# Antibody swaps against a Riemerella DNA-packaging protein

Target, the Riemerella DNA-packaging protein: MRISKQLKEKLRPDKIKSALCLELDISRSTLNRWLSKENDKIANLIVIDAINKITGLTQEEIFEKKQK

Starting antibody Fv, numbered sequentially along each chain: VH: QVKLVESGGGVVQPGRSLRLSCEASGFTSDNIIIHWVRQAPGKGLEWVAVISGAEDRTYYADSVKGRFTISRDNSKNTVFMQMDSLRAEDTAVYYCHRFRRFDDDPLDYWGQGTLVTVSS VL: DIQMTQSPSTLSASVGDRVTITCRASQSILIWVAWYQQKAGKAPKLLIYKASSLFSGVPSRFSGSGSETDFTLTISSLQPDDVATYYCQQVFSYPLTFGQGTKVEIK

Backbone model:
Amino acid sequence: MRISKQLKEKLRPDKIKSALCLELDISRSTLNRWLSKENDKIANLIVIDAINKITGLTQEEIFEKKQK
Amino acid sequence: QVKLVESGGGVVQPGRSLRLSCEASGFTSDNIIIHWVRQAPGKGLEWVAVISGAEDRTYYADSVKGRFTISRDNSKNTVFMQMDSLRAEDTAVYYCHRFRRFDDDPLDYWGQGTLVTVSS
Amino acid sequence: DIQMTQSPSTLSASVGDRVTITCRASQSILIWVAWYQQKAGKAPKLLIYKASSLFSGVPSRFSGSGSETDFTLTISSLQPDDVATYYCQQVFSYPLTFGQGTKVEIK
Repeated sequence: MRISKQLKEKLRPDKIKSALCLELDISRSTLNRWLSKENDKIANLIVIDAINKITGLTQEEIFEKKQK
Repeated sequence: QVKLVESGGGVVQPGRSLRLSCEASGFTSDNIIIHWVRQAPGKGLEWVAVISGAEDRTYYADSVKGRFTISRDNSKNTVFMQMDSLRAEDTAVYYCHRFRRFDDDPLDYWGQGTLVTVSS
Repeated sequence: DIQMTQSPSTLSASVGDRVTITCRASQSILIWVAWYQQKAGKAPKLLIYKASSLFSGVPSRFSGSGSETDFTLTISSLQPDDVATYYCQQVFSYPLTFGQGTKVEIK
């Protein structure tokens, strides 16, 4: 699954990325790797809940809709 | 060097309280996530509690919920576990554990453990 | 809560044998299992994380596999230094429950 443009925009501030890393206990390198490519780890309910808590985005807003 | 040191163990009677400390040194950031794991003599490992996140969120095993309280003093890089209403089944070596469960480079740091004995 | 059922409880094998320890989760935990080794009187040490990733410094004779509910730790050729108790732990959701342990002995 790929992240949405809306999530990318919400995560642009360095402070928000740092807050998410602290909540999930992951490195910035790991977060950047998750955000740059399709990744099953972001589809984890615990990760989705952390993103919702930090950004306010819903599960439907976190992921790119399939379009072609 | 990264190091975790537990303290505060001892011998107490049932119904009494103890406060364990886990001092973390050599870490470069505040609010690191620390788990407590215990092991009764001759028994297996039991996850007990965690303090995590910038908001100091806490989670507990059902066996200790309502009796144990985990907290943090960021100015001292120390995590505490207040253990109230102790029971014989709480007798164990208590470890603090630094582990990044979701990270691509997990950390695996354990303290030496501190023994808590609850007996009449 | 997610239960981890580990088997066998005790395993006795000869040096050089292939050893297999299994854990079953009571619900899917995807790949979020860790395996630990604990020698008597010592704190545990991480061997495997994310089901199959070898932790730094762990000998390559250790490997992990599985996903969803069924996980396996394998020692390809048992060595005397591998006498220990082994634990799986689900790290998917709190509480982060351990299996009951597998004691590995040399015949």

All structures and outcomes here are computed, with each effect drawn from comparing predicted interfaces rather than from measurement.

## 1. Heavy 100

This variant swaps R to G at heavy position 100, and the predicted verdict is destabilizing for binding. In CDR-H3, R100 lies against target loop residue D25. Glycine removes that side chain and may loosen the CDR, and the complex can no longer be placed reliably.

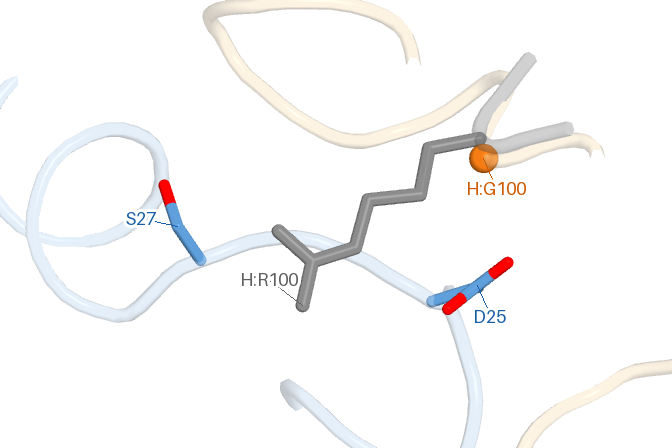
Heavy R to G at 100 near target D25 and S27, overlaid on the earlier pose, with the old side chain gray, the new orange and the target blue. Each close-up shows one of several predicted models, with close polar atoms joined by dashes; the text goes by what most predictions agree on, which may be fewer bonds.

## 2. Heavy 33, 98 and 104

The model suggests that three heavy swaps, I to H at position 33, R to K at 98 and D to E at 104, leave affinity lower. Beforehand, I33 rests on target D25, R98 forms a salt bridge with it, and D104 pairs with target R33 and K41. Two swaps preserve charge, yet the pose becomes uncertain, and none can be blamed individually.

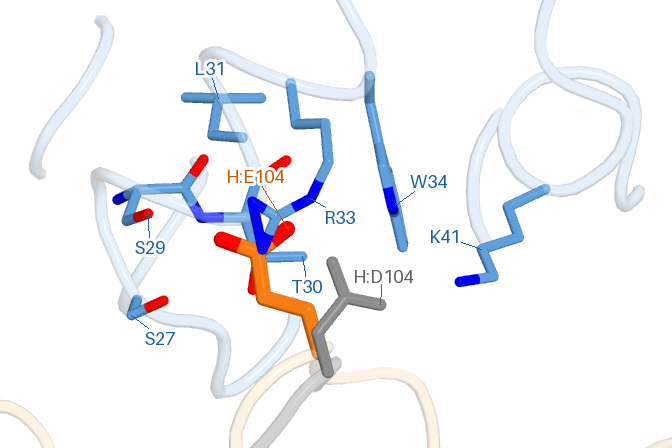
Heavy D to E at 104, overlaid on the earlier pose, near target T30, R33 and K41.

## 3. Heavy 104

What D to V at heavy position 104 does is reduce predicted binding. D104 hydrogen-bonds through its backbone to target T30, besides making its salt bridges. Valine cannot pair with a positive charge, which may be why no dependable pose emerges.

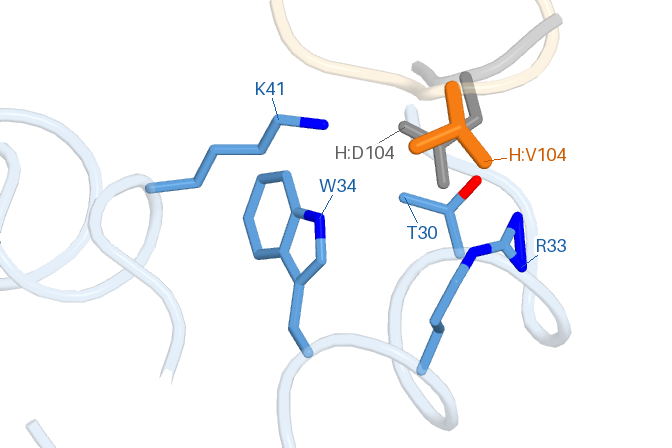
Heavy D to V at 104, overlaid on the earlier pose, near target T30, R33, W34 and K41.

## 4. Heavy 53 and 98, light 50

If G to S at heavy position 53, R to I at heavy 98 and K to R at light 50 go ahead, the working design remains the better predicted binder. G53 only grazes target L22, and light 50 stays positive where it had neighboured target K41. Isoleucine cannot keep the salt bridge to target D25, a plausible cost, but the swaps are confounded and the pose is unresolved.

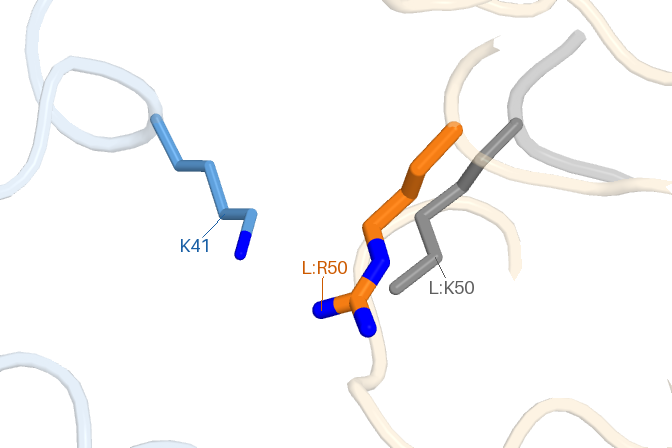
Light K to R at 50 near target K41.

## 5. Light 92

Should F to N at light position 92 be made, recognition of the target is expected to improve. In CDR-L3, F92 merely brushes target N44 and I46. Asparagine hydrogen-bonds to N44 through both backbone and side chain, so a small polar group seems to suit this loop better. The swap joins the working design.

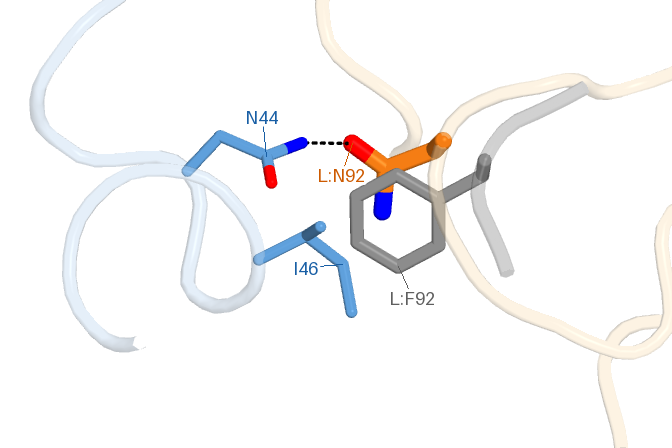
Light F to N at 92 near target N44 and I46.

## 6. Heavy 57

The next swap is R to P at heavy position 57, predicted to destabilize binding. In CDR-H2, R57 forms a salt bridge with target E23, despite sitting near the positive target K53. Proline removes the charge and constrains the backbone, and either could explain why the pose becomes doubtful.

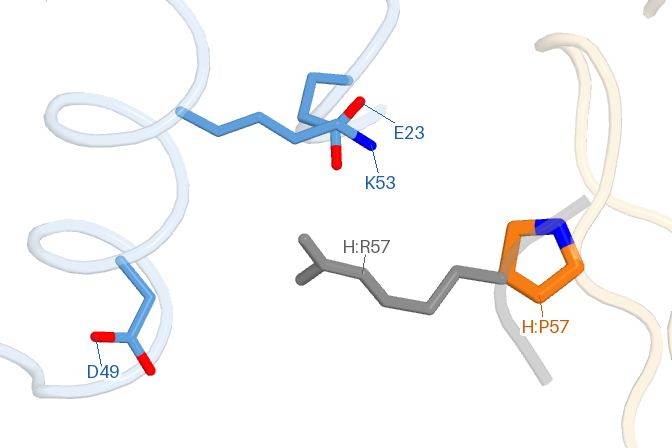
Heavy R to P at 57 near target E23, D49 and K53.

## 7. Heavy 29, 31 and 108

The model suggests that heavy S to V at position 29, N to Y at 31 and D to S at 108 leave affinity about where it was. Positions 29 and 108 make no lasting target contact. Y31 settles against target L22, which asparagine only skimmed, and light I31 gains contact with target K41, while heavy D104 loses its packing on target T30. The swaps are not kept.

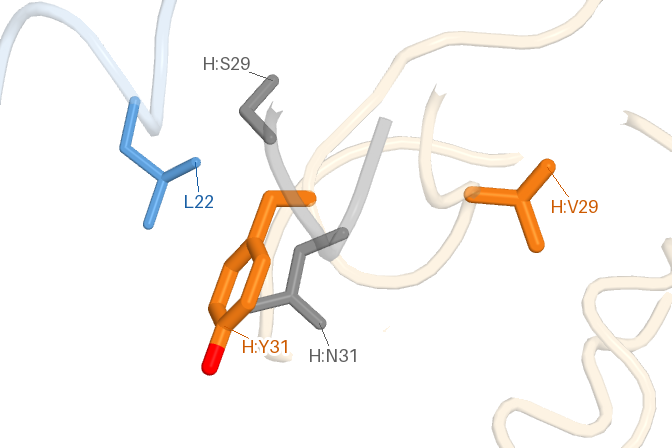
Heavy N to Y at 31 and S to V at 29, with target L22.

## 8. Heavy 104

D to Y at heavy position 104, basically, reduces modelled binding. Tyrosine still lies against target T30 and R33, but the hydrogen bond to T30 and the salt bridge to R33 disappear. As with valine, a neutral side chain seems a poor substitute for aspartate.

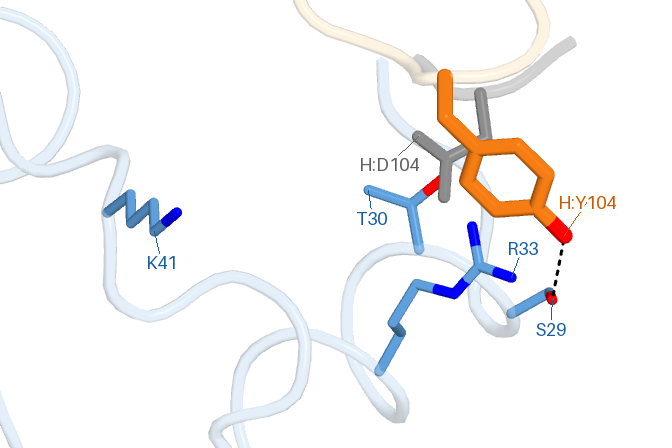
Heavy D to Y at 104 near target S29, T30, R33 and K41.

## 9. Light 91

If V to Y at light position 91 goes ahead, the working design is predicted to be outperformed by a wide margin. V91 has no consistent target contact, whereas Y91 hydrogen-bonds through its backbone to target N44. Light L30 and W32 also engage target A43, and heavy A54 meets target L22. The ring may therefore act indirectly, by repositioning neighbouring loops. This swap is carried forward.

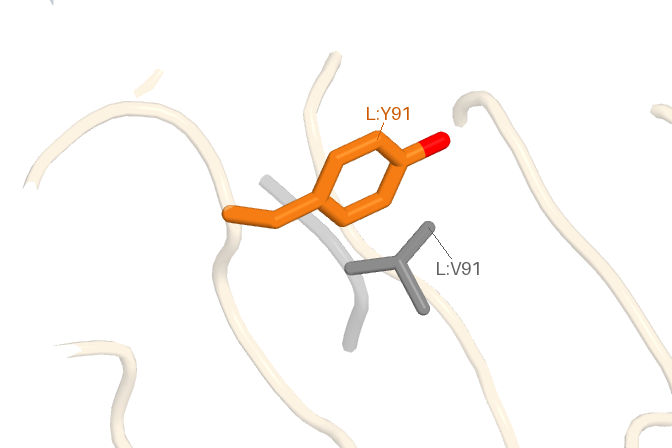
Light V to Y at 91, with no target residue close enough to be drawn.

## 10. Light 92

Should N to D at light position 92 be made, predicted recognition deteriorates sharply. In the current pose, N92 makes backbone-to-backbone hydrogen bonds with target L45 and I46, and its side chain bonds to the L45 backbone. Aspartate keeps only glancing contact. It has a similar shape, but is charged and lacks the amide's hydrogen-bond donor, which probably matters here.

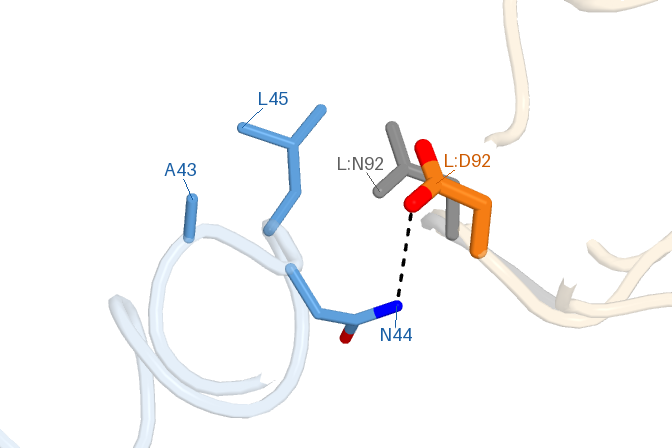
Light N to D at 92 near target A43, N44 and L45.

## 11. Heavy 102

The swap F to G at heavy position 102 is computed to be strongly destabilizing for binding. The F102 ring nestles among target L24, W34, N44, I46 and V47, a largely hydrophobic patch. Glycine abandons it, and heavy D103 loses its hold on target I26 and S27. New contacts from heavy R101 and D103 apparently cannot replace the ring.

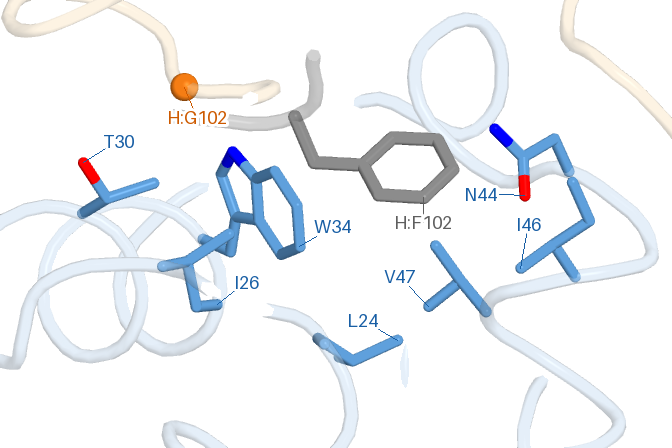
Heavy F to G at 102 among target L24, W34, N44, I46 and V47.

## 12. Heavy 31 and 33, light 93

The model suggests that N to F at heavy position 31, I to Q at heavy 33 and S to A at light 93 leave affinity higher. F31 presses against target L22, though heavy A54 loses that contact. Q33 stays on target D25 and trades packing on target L24 for a hydrogen bond to the target E23 backbone. A93, like serine, rests on target L45. All three enter the working design, and the credit cannot be divided.

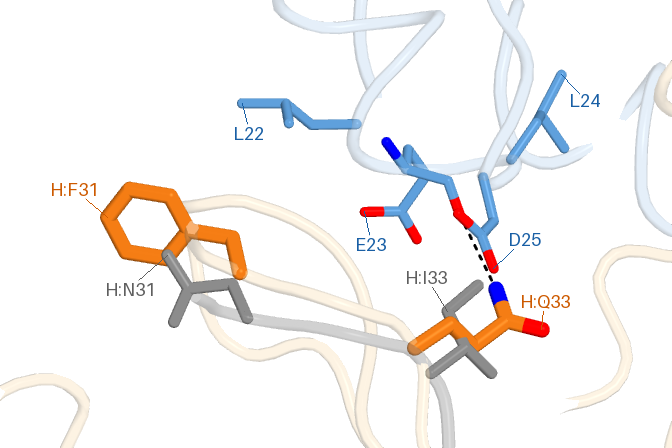
Heavy I to Q at 33 and N to F at 31 near target L22, E23, L24 and D25.

## 13. Light 92

What N to S at light position 92 does is greatly reduce predicted binding. The backbone-to-backbone bonds with target L45 and I46 survive, but the side-chain bond to L45 is lost. Serine is probably too short. Together with phenylalanine and aspartate, this points to a specific need for asparagine's amide.

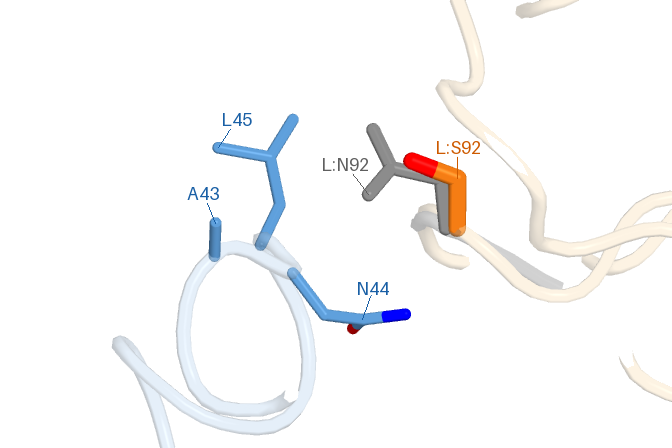
Light N to S at 92 near target A43, N44 and L45.

## 14. Heavy 32 and 52, light 30

If I to K at heavy position 32, S to M at heavy 52 and L to I at light 30 go ahead, the working design is expected to stay the better binder. K32 newly reaches target L22, and light 30 remains on target A43. M52 replaces a hydrogen bond to target E23 with nonpolar contact, plausibly a poor trade beside a carboxylate, even though heavy A54 gains a backbone bond there.

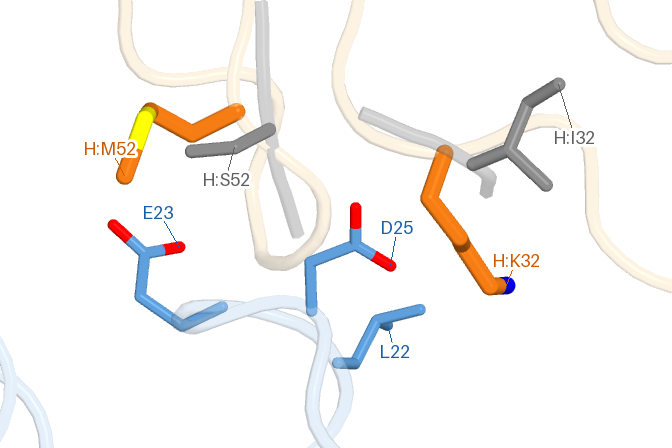
Heavy S to M at 52 and I to K at 32 near target L22, E23 and D25.

## 15. Heavy 32

Should I to K at heavy position 32 be made alone, predicted recognition continues essentially unaltered. Isoleucine has no persistent target contact, and lysine only grazes target D25, forming no salt bridge. The swap is not kept.

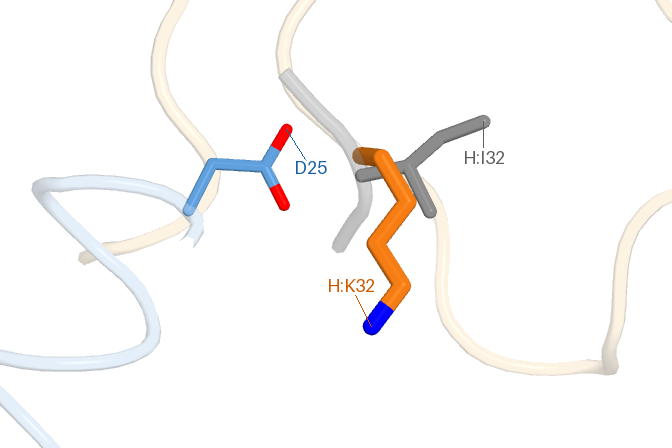
Heavy I to K at 32 near target D25.

## 16. Heavy 53, light 32 and 94

This variant combines G to R at heavy position 53, W to Y at light 32 and Y to L at light 94, and the predicted verdict is strongly destabilizing. R53 adds packing on target L22, and L94 keeps contact with target I46. Y32 stays on target N44, but loses tryptophan's packing on target K41 and bonds to the K41 backbone instead of that of A43. Heavy Y59 also loses its hydrogen bond to target D49. No single cause is isolated.

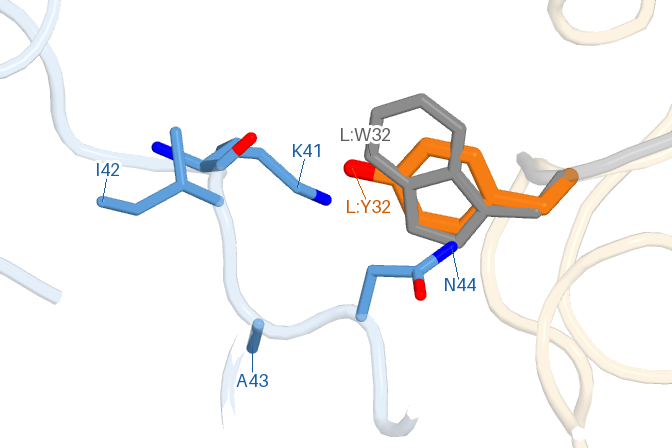
Light W to Y at 32 near target K41, I42, A43 and N44.

## 17. Light 30

The model suggests that L to I at light position 30 leaves affinity roughly unchanged, and it is not kept. Both isomers sit against target A43. Since heavy K32 is also neutral alone, heavy M52 becomes the likeliest cause of the loss in variant 14, though it is never tested separately.

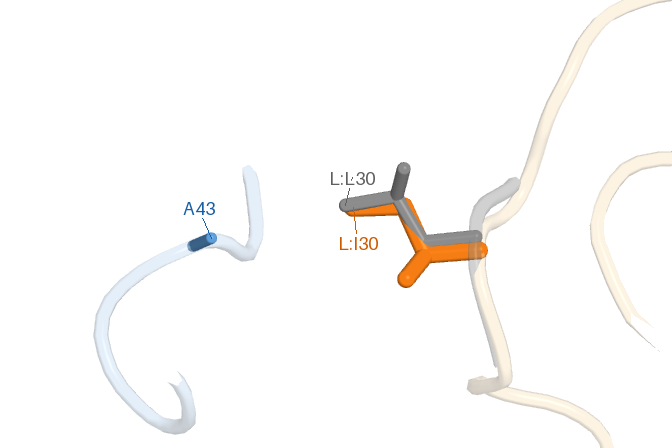
Light L to I at 30 near target A43.

## What the predictions favor

The best design is variant 12, carrying heavy F31 and Q33 with light Y91, N92 and A93. It has a confidently modelled interface and is predicted to bind far better than the start.

Final sequence: VH: QVKLVESGGGVVQPGRSLRLSCEASGFTSDFIQIHWVRQAPGKGLEWVAVISGAEDRTYYADSVKGRFTISRDNSKNTVFMQMDSLRAEDTAVYYCHRFRRFDDDPLDYWGQGTLVTVSS VL: DIQMTQSPSTLSASVGDRVTITCRASQSILIWVAWYQQKAGKAPKLLIYKASSLFSGVPSRFSGSGSETDFTLTISSLQPDDVATYYCQQYNAYPLTFGQGTKVEIK

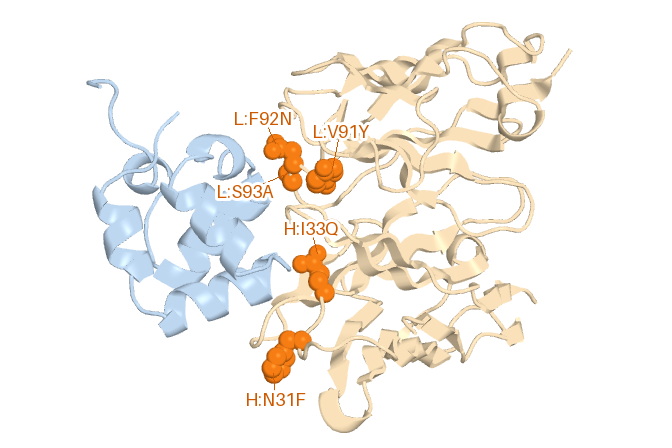
The final complex, with the target pale blue, the binder pale orange and side chains that differ from the start as orange spheres.

The predictions favor a large hydrophobic ring at heavy 102, filling the patch around target W34 and I46. They also favor asparagine at light 92, bonding to the target L45 backbone, with tyrosine beside it at light 91.

Around these, charges should be complementary: aspartate at heavy 104 for target R33, arginine at heavy 57 for target E23, and arginine at heavy 100 near target D25. Support for heavy R98, S52, F31 and Q33 and light W32 and A93 is less direct, coming only from combined swaps. Heavy 32 and light 30 tolerate the alternatives tried.

The predictions argue against stripping heavy 100 or 102 to glycine, putting proline at heavy 57, neutralizing heavy 104, or assuming that aspartate or serine can stand in for light N92.